# Shaping an antibody Fv against the ATP synthase epsilon chain

The target is the ATP synthase epsilon chain of Mycobacterium tuberculosis.

Target sequence: AELNVEIVAVDRNIWSGTAKFLFTRTTVGEIGILPRHIPLVAQLVDDAMVRVEREGEKDLRIAVDGGFLSVTEEGVSILAESAEFESEIDEAAAKQDSESDDPRIAARGRARLRAVGAID

Starting Fv, numbered sequentially along each chain: VH: EVQLVQSGAEVKKPGSSVKVSCKASGGIFIFDIFSWVRQAPGQGLEWMGGIFPVFGKLNYAQKFQGRVTITADESTSTAYMELSSLRSEDTAVYYCAREDLFSPHSRGGMHSWGQGTLVTVSS VL: NFMLTQPHSVSESPGKTVTISCTRSSGSSGPLTVYWYQQRPGSAPTTVIYRNDKRPSGVPDRFSGSIDSSSNSASLTISGLKTEDEADYYCQSLDSKEIDIVFGGGTKLTVL

Modelled complex:
């Protein structure tokens, strides 16, 4: 069985594909989504990272700013204010951002560090 | 299922303002982008601006900056567009359109359009 | 800050194939993502292609879309033309950094 995944950002940066598993953090806890998961809608934490585990491929890791998760019988969707894939992330810039006095910038920095594996 | 119902046609004098409403049903109002697009007689589609309620994002096309105000009321699931300092060239059909970025089968683009509101500006 | 250019009109006979082009102005960079709308006289537009090449439910498979990165353009192709396909067609893309939308000028398709 496969999980259909759609990740869409406000700038319409979109990823669509299939996965074995999706993992992220919501405001009420960490959550893992397998195929045929029960329906839900949840808000992601301000500094969320989404991990998509795919059959025969490297895990996809996405830093998500301002995100929502929706699960239905047909799959899982992520709507984000912005999304940035691990491969696009400058870790040094993310580190600098994570130390910002601006809470939004700091949260985005932490999400990006999580996506590259620099923090948990 | 998903519908956008706009307020009725209006006839306005130059220099006045018009406010068009767009009532949405279906889906979850705050997760959609609502755009206002106008079409003058015999002309093409012209984007005026849009609002994304869940993220509080609001942008206007440069041409309309300063004359257009777009708002959204979650409690009534209604988007509004107000155009001030009307001129005869503002005579057009004004559409609201809805882009659903947040659904299991998100299609993107403006997948739902209101019926259009004719605004006639006559001297 | 870019423009999308479409031919003003195209025509073709029933049963044939027509292609409508949509070219993004030179100097623009970044991925081109294009949507196509059909508008019949007196009606609101409806989507026929989204995200370059995908069809909404209910749109016949004779409608197809494509992107040509080398020419910075998109195409809407309608095969097996029918008289009910006679309409105006608009391409649309996004400003890269915002929720802003850019429309092409529109193409009138005549089926004769």
């Amino acid at each position: 069985a496969e999980l259909n995944v759609e990740i869409v950002a406000v700038d319409r940066n979109i990823w669509s594909g299939t996965a074995k598993f999706l993992f992220t953090r919501t405001t009420v806890g960490e959550i893992g989504i397998l195929p045929r998961h029960i329906p839900l809608v949840a808000q992601l934490v301000d500094d969320a990272m989404v991990r998509v585990e795919r059959e025969g491929e490297k895990d996809l890791r996405i830093a998500v700013d301002g995100g929502f998760l929706s699960v239905t019988e047909e799959g899982v969707s992520i709507l984000a204010e912005s999304a940035e894939f691990e491969s696009e992330i400058d870790e040094a810039a993310a580190k600098q951002d994570s130390e910002s006095d601006d809470p939004r910038i700091a949260a985005r920095g932490r999400a990006r560090l999580r996506a590259v594996g620099a923090i948990d | 299922e998903v519908q956008l119902v706009q307020s009725g046609a209006e006839v306005k004098k130059p220099g006045s303002s018009v406010k068009v409403s767009c009532k949405a049903s279906g889906g979850i109002f705050i997760f959609d982008i609502f755009s206002w697009v106008r079409q003058a007689p015999g002309q093409g589609l012209e984007w005026m601006g849009g609002i994304f309620p869940v993220f509080g994002k609001l942008n206007y096309a440069q041409k309309f900056q300063g004359r257009v105000t777009i708002t959204a009321d979650e409690s009534t699931s209604t988007a509004y567009m107000e155009l001030s300092s009307l001129r005869s060239e503002d005579t057009a059909v004004y559409y609201c359109a809805r882009e659903d970025l947040f659904s299991p089968h998100s299609r993107g683009g403006m997948h739902s359009w209101g019926q259009g509101t004719l605004v006639t500006v006559s001297s | 800050n870019f423009m999308l250019t479409q031919p003003h009109s195209v025509s073709e006979s029933p049963g044939k194939t027509v292609t409508i082009s949509c070219t993004r102005s030179s100097g623009s960079s970044g991925p081109l993502t294009v949507y196509w709308y059909q508008q019949r006289p007196g009606s609101a537009p409806t989507t026929v292609i989204y995200r370059n090449d995908k069809r909404p439910s209910g749109v016949p498979d004779r409608f197809s879309g494509s992107i040509d990165s080398s020419s910075n353009s998109a195409s809407l192709t309608i095969s097996g033309l029918k008289t009910e396909d006679e309409a105006d067609y608009y391409c649309q893309s996004l400003d890269s950094k915002e929720i802003d939308i850019v429309f092409g000028g529109g193409t009138k398709l005549t089926v004769l």

Every structure and binding outcome here is predicted by computation, and none is measured in an experiment.

## The CDR-H3 loop and its surroundings

After heavy-chain L101Y and P104Y with light-chain I99W and I101Q, how well does this Fv bind? Probably far less well than before. Heavy-chain Y104 gains a hydrogen bond to target E74, but target R12 loses its packing with heavy-chain 101 and light-chain L94, and its salt bridge to heavy-chain E99. No one substitution can be blamed. The starting design remains the template, the best design so far, on which each trial builds.

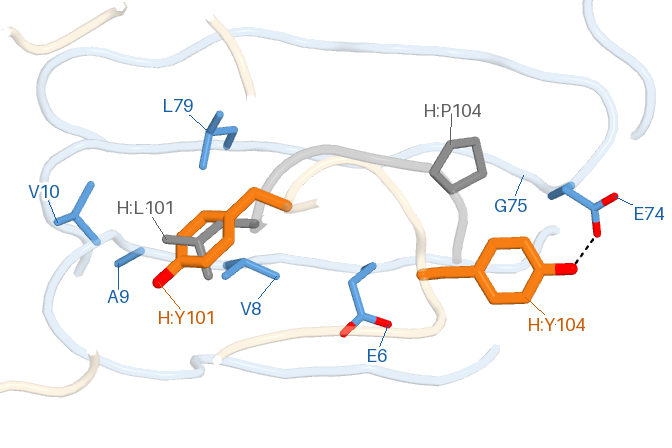
Heavy-chain P104Y and L101Y near target E6, V8, E74 and L79, with old side chains gray, new ones orange and target residues blue. Each close-up shows one of several predicted models, with close polar atoms joined by dashes; the description keeps to bonds found in a majority of the models.

What is your call on heavy-chain G56D, F102L, S103G and H105P: keep, cut or indifferent? Keep; predicted binding improves. Heavy-chain L102 covers less of the target than phenylalanine did, but the backbone of heavy-chain 102–104 now hydrogen-bonds to target S70 and T72 as well as S77. Smaller side chains may let the loop settle against these strands. Heavy-chain D56 makes no lasting contact. All four substitutions enter the template.

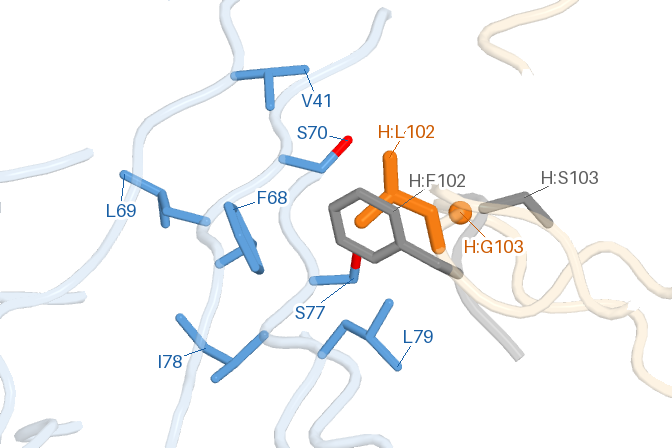
Heavy-chain F102L and S103G beside target F68, S70, S77 and L79.

## The CDR-L3 loop

Would you expect light-chain E98H to destabilise the complex? No, its stability likely stays the same. Neither side chain engages the target steadily, so removing the negative charge seems to matter little. The template is unchanged.

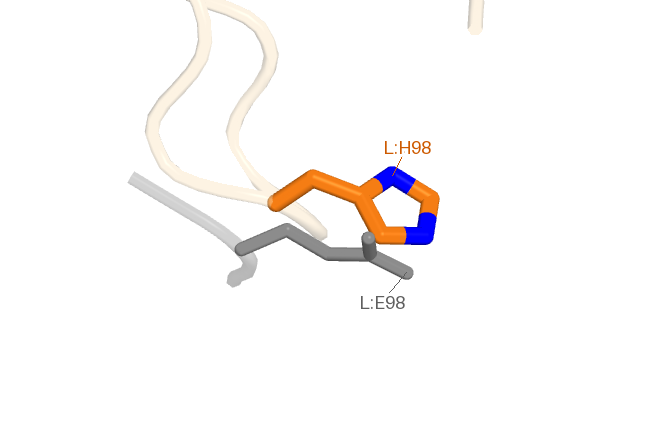
Light-chain E98H, with no target residue near enough to draw.

Is light-chain K97S a gain or a loss for binding, in your view? A large predicted loss, so lysine stays. The Fv shifts, breaking the salt bridge from heavy-chain E99 to target R12 and pulling heavy-chain F55 off target F68. Neither lysine nor serine holds the target, so their contacts do not explain the shift.

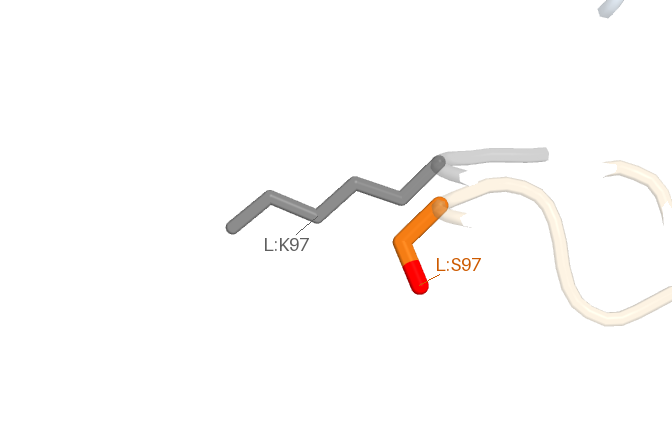
Light-chain K97S, with no target residue in drawing range.

## Around target V8, R12 and L79

Might heavy-chain L101F be expected to bind more poorly? Yes, poorer binding is expected, and leucine stays. The ring keeps target V8 and L79 and reaches A9 and V10, but leaves R12, which also loses its salt bridge as the Fv moves. Tyrosine gave up the same packing, suggesting that this site suits leucine's size and shape.

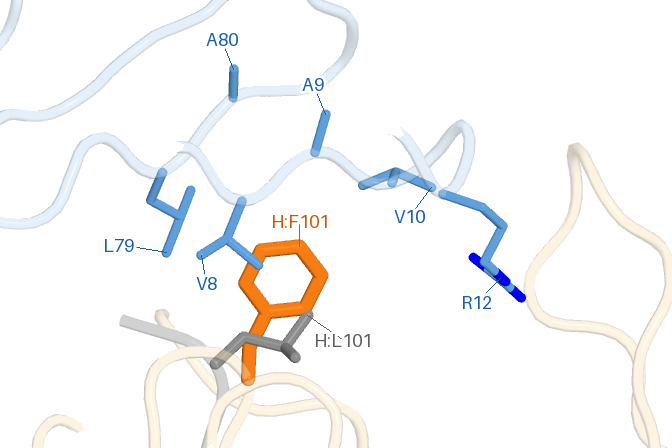
Heavy-chain L101F among target V8, A9, V10, R12 and L79.

If heavy-chain F52L, E99M and L102F were made with light-chain L94H, would binding suffer? Yes, it is predicted to suffer badly. Uncharged heavy-chain M99 cannot form the salt bridge to target R12, and heavy-chain L52 falls short of target L79. Heavy-chain F102 packs broadly, but neighbouring G103 loses its backbone hydrogen bonds to target S70 and S77. Any of these could contribute, and the set is dropped.

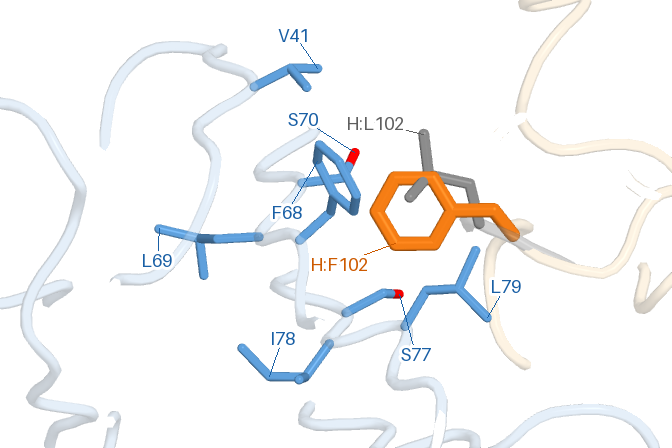
Heavy-chain L102F against target L69, S70, S77, I78 and L79.

After heavy-chain S106T, how well does the Fv bind? Probably about as well as before. Threonine adds a side-chain hydrogen bond to target E6 and packing against target I14, while heavy-chain L102 and light-chain R51 lose hydrogen bonds to the target. These effects may cancel, and serine stays.

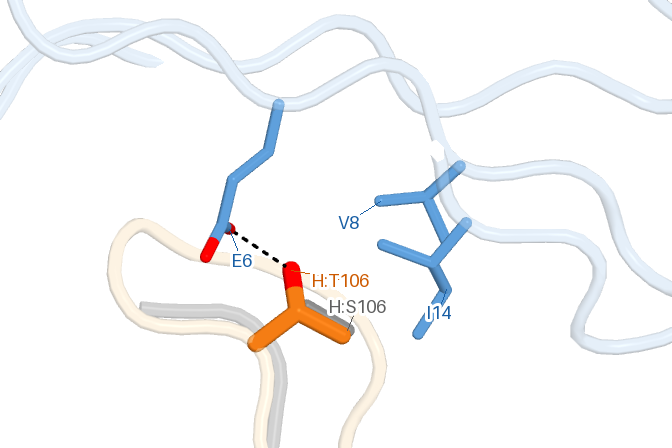
Heavy-chain S106T beside target E6, V8 and I14.

Would you keep or cut heavy-chain L102F, G103E and P104L with light-chain I101V? Cut; modelled binding worsens. In the template, heavy-chain G103 bonds to target S70 and S77 through its backbone, and heavy-chain P104 nestles into the target's turn around T72 and E74. Their replacements make no steady contact, and the Fv shifts. Glycine's flexibility and proline's rigid ring may together shape the loop for this surface.

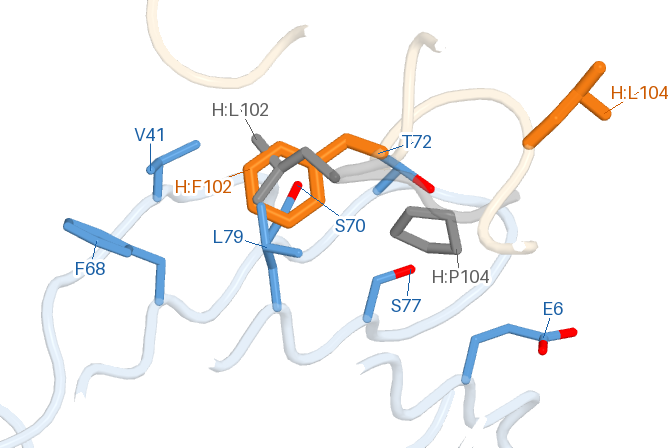
Heavy-chain L102F and P104L near target S70, T72, S77 and L79.

Would heavy-chain F52L, L102F, P104L and P105H destabilise the complex? Yes, it is likely destabilised, and the template stands. Heavy-chain L104 touches target N4 and E74 but gives up most of proline's packing and the backbone hydrogen bond to target T72. Heavy-chain H105 only grazes the target. Again the Fv moves, and the wider reach of heavy-chain F102 does not appear to compensate.

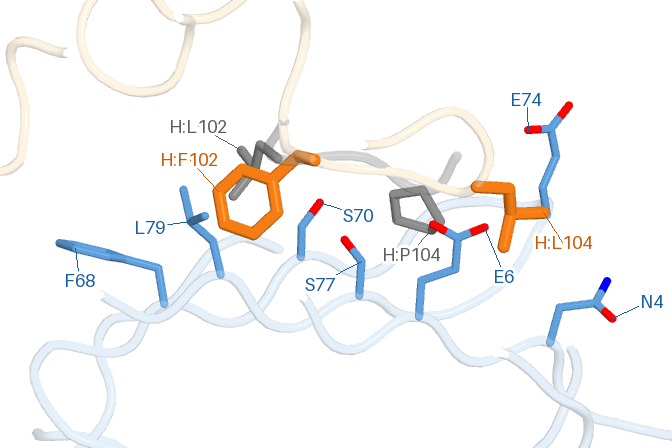
Heavy-chain L102F and P104L with target N4, F68, E74 and L79.

Are heavy-chain F31I, F55K and L101V with light-chain R51Y a gain or a loss? A large predicted loss, so none is kept. The complex cannot be modelled reliably, leaving the new contacts unknown. In the template, heavy-chain F31 and F55 cover a hydrophobic patch around target F68, heavy-chain L101 lies against target V8 and L79, and light-chain R51 pairs with target E6. Placing a charge on that patch while removing a salt bridge is plausibly costly.

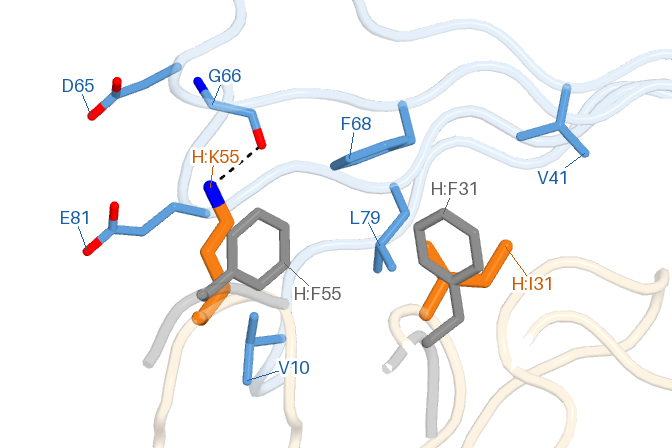
Heavy-chain F55K and F31I near target V10, V41, F68 and L79.

Might light-chain L94H make the Fv bind more poorly? No; binding is expected to be similar. Histidine still rests against target R12 and adds a hydrogen bond to the backbone of target D11. Light-chain R51, however, loses its polar links to target E6 and S16, perhaps offsetting the gain. Leucine stays.

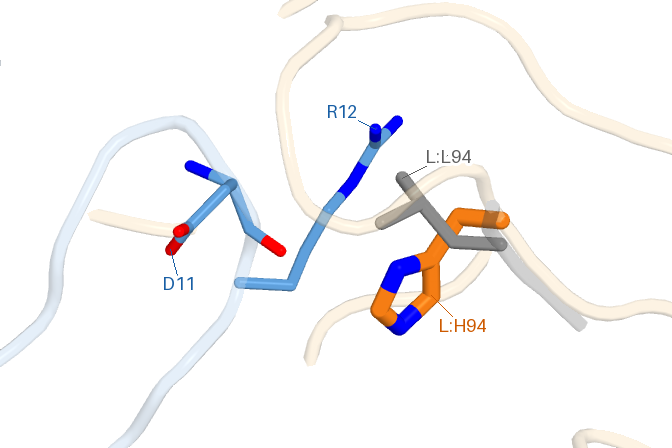
Light-chain L94H beside target D11 and R12.

## CDR-H3 along the target's strands

If heavy-chain L102F were made alone, would binding suffer? Yes, severely, according to the prediction. The ring reaches target F68, but the backbone hydrogen bond to target S77 disappears. The Fv shifts, parting heavy-chain F31 from target V41 and heavy-chain L101 from target V8. This trial isolates the position and suggests that phenylalanine is too bulky for the way this loop sits. The template keeps leucine.

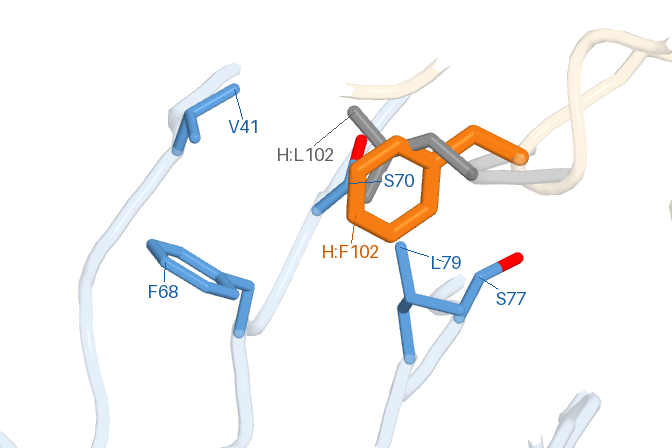
Heavy-chain L102F against target F68, S70, S77 and L79.

After heavy-chain S106V, how well does the Fv bind? Probably slightly better than before, and valine joins the template. It keeps the backbone hydrogen bond to target E6 and extends its packing from target V8 to E6 and I14. Similarly shaped threonine also reached target I14 without a predicted benefit, so this spot may mildly prefer a wholly nonpolar side chain.

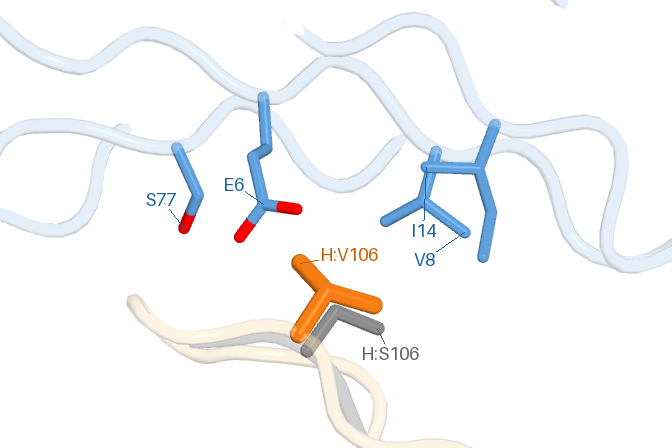
Heavy-chain S106V among target E6, V8, I14 and S77.

What is your call on heavy-chain F52L and P104L with light-chain D95G and I101T? Indifferent; predicted binding is flat, and the template stands. Heavy-chain L104 loses the hydrogen bond to target T72 but reaches target N4 and E6. Heavy-chain L52 leaves target L79, which heavy-chain F31 picks up, and the two light-chain positions hardly engage the target. The proline thus seems replaceable in at least this combination.

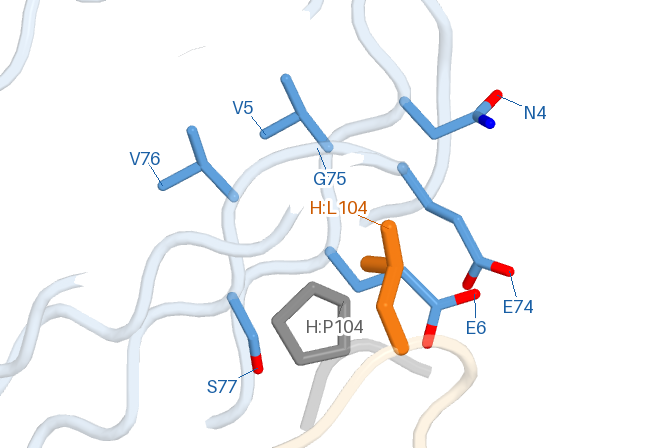
Heavy-chain P104L near target N4, E6, E74 and G75.

Would you expect heavy-chain F52V, P104L and P105H with light-chain R51W to destabilise the complex? Yes, it is likely much less stable, and the set is dropped. No trustworthy arrangement emerges to explain why. Both heavy-chain prolines at the target's E74 turn are gone, and tryptophan cannot reproduce the salt bridge from light-chain R51 to target E6, but these remain possible causes only.

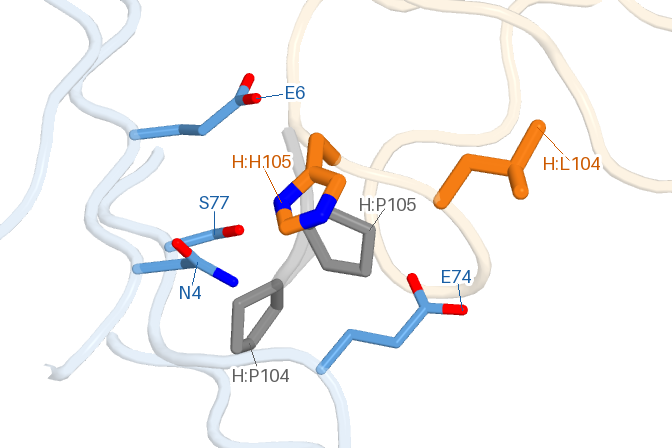
Heavy-chain P104L and P105H near target N4, E6, E74 and S77, with the old binder laid onto the new pose.

## The light-chain loops and their heavy-chain neighbours

Is light-chain E98H a gain or a loss now that the template carries heavy-chain V106? Seemingly neither; the prediction is a wash. As before, neither glutamate nor histidine makes a lasting contact with the target, and glutamate stays.

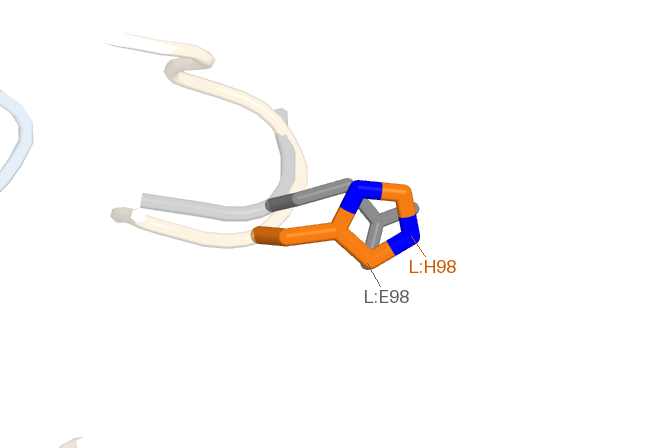
Light-chain E98H, with no target residue close enough to show.

Might heavy-chain F52L with light-chain S29T, K97S and E98H bind more poorly? No; better binding is expected, and all four enter the template. Light-chain S97 now packs against target V10 and D11. Light-chain H98 pairs backbone to backbone with target V10, hydrogen-bonds to the backbone of target R12 and packs against target V10 and I14. Heavy-chain L52 merely brushes the target, light-chain T29 makes no steady contact, and heavy-chain E99 loses its salt bridge to target R12.

Alone, light-chain K97S was predicted to be very harmful and E98H neutral. Together they may let CDR-L3 lie along the target's loop, though the other two substitutions could share the credit.

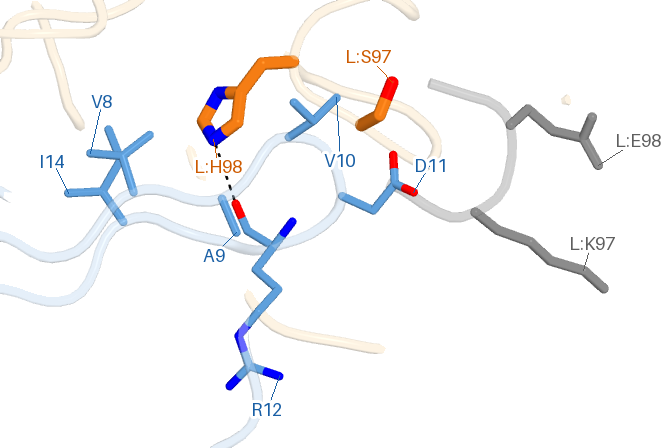
Light-chain E98H and K97S near target V10, D11, R12 and I14, with the old binder laid onto the new pose.

If heavy-chain L102F, G103S and P104L were made with light-chain H98E, would binding suffer? Yes, predicted binding would suffer, so the template stands. Light-chain E98 lets go of the target's loop, and CDR-H3 loses its backbone hydrogen bonds to target S70 and T72. The salt bridge from heavy-chain E99 to target R12 returns, apparently without making up the difference.

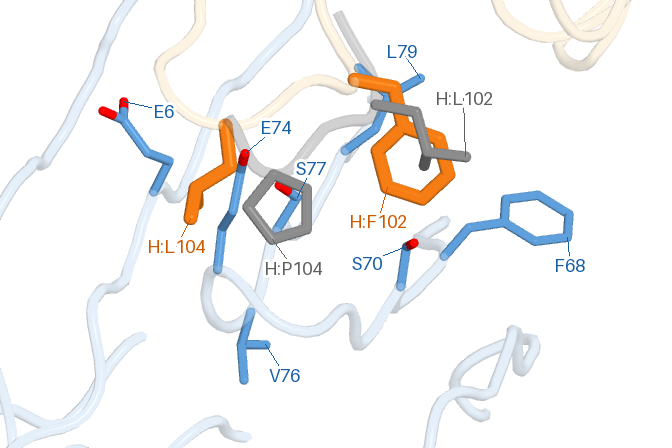
Heavy-chain P104L and L102F near target E6, F68, S70, E74 and L79.

## The whole interface

The best design carries heavy-chain F52L, G56D, F102L, S103G, H105P and S106V with light-chain S29T, K97S and E98H. It is predicted to bind far better than the start, and its interface is modelled with confidence.

Final Fv: VH: EVQLVQSGAEVKKPGSSVKVSCKASGGIFIFDIFSWVRQAPGQGLEWMGGILPVFDKLNYAQKFQGRVTITADESTSTAYMELSSLRSEDTAVYYCAREDLLGPPVRGGMHSWGQGTLVTVSS VL: NFMLTQPHSVSESPGKTVTISCTRSSGSTGPLTVYWYQQRPGSAPTTVIYRNDKRPSGVPDRFSGSIDSSSNSASLTISGLKTEDEADYYCQSLDSSHIDIVFGGGTKLTVL

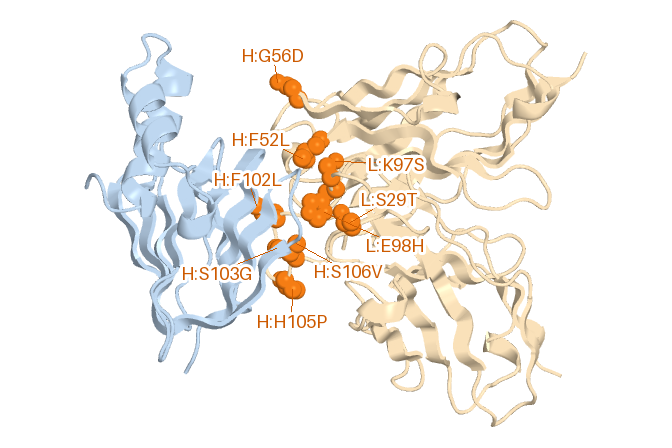
The final complex, with the target pale blue, the binder pale orange and side chains that differ from the start as orange spheres.

What, then, does this target want? The predictions favor hydrophobic cover over target V8, V10, F68 and L79, supplied here by aromatic heavy-chain F31 and F55 and by leucines at heavy-chain 101 and 102. They favor a compact glycine-proline-proline stretch at heavy-chain 103–105, which brings backbone hydrogen bonds to target S70 and T72, and they slightly favor valine at heavy-chain 106.

In the light chain, the favored design keeps positively charged R51 against target E6 and sets S97 and H98 together along the target's V10–R12 loop. In that design, the salt bridge to target R12 appears dispensable.

The predictions argue most clearly against phenylalanine at heavy-chain 101 or 102 and against light-chain K97S on its own. Replacing heavy-chain F31 or F55, or light-chain R51, also looks risky, although those substitutions were only tried in groups.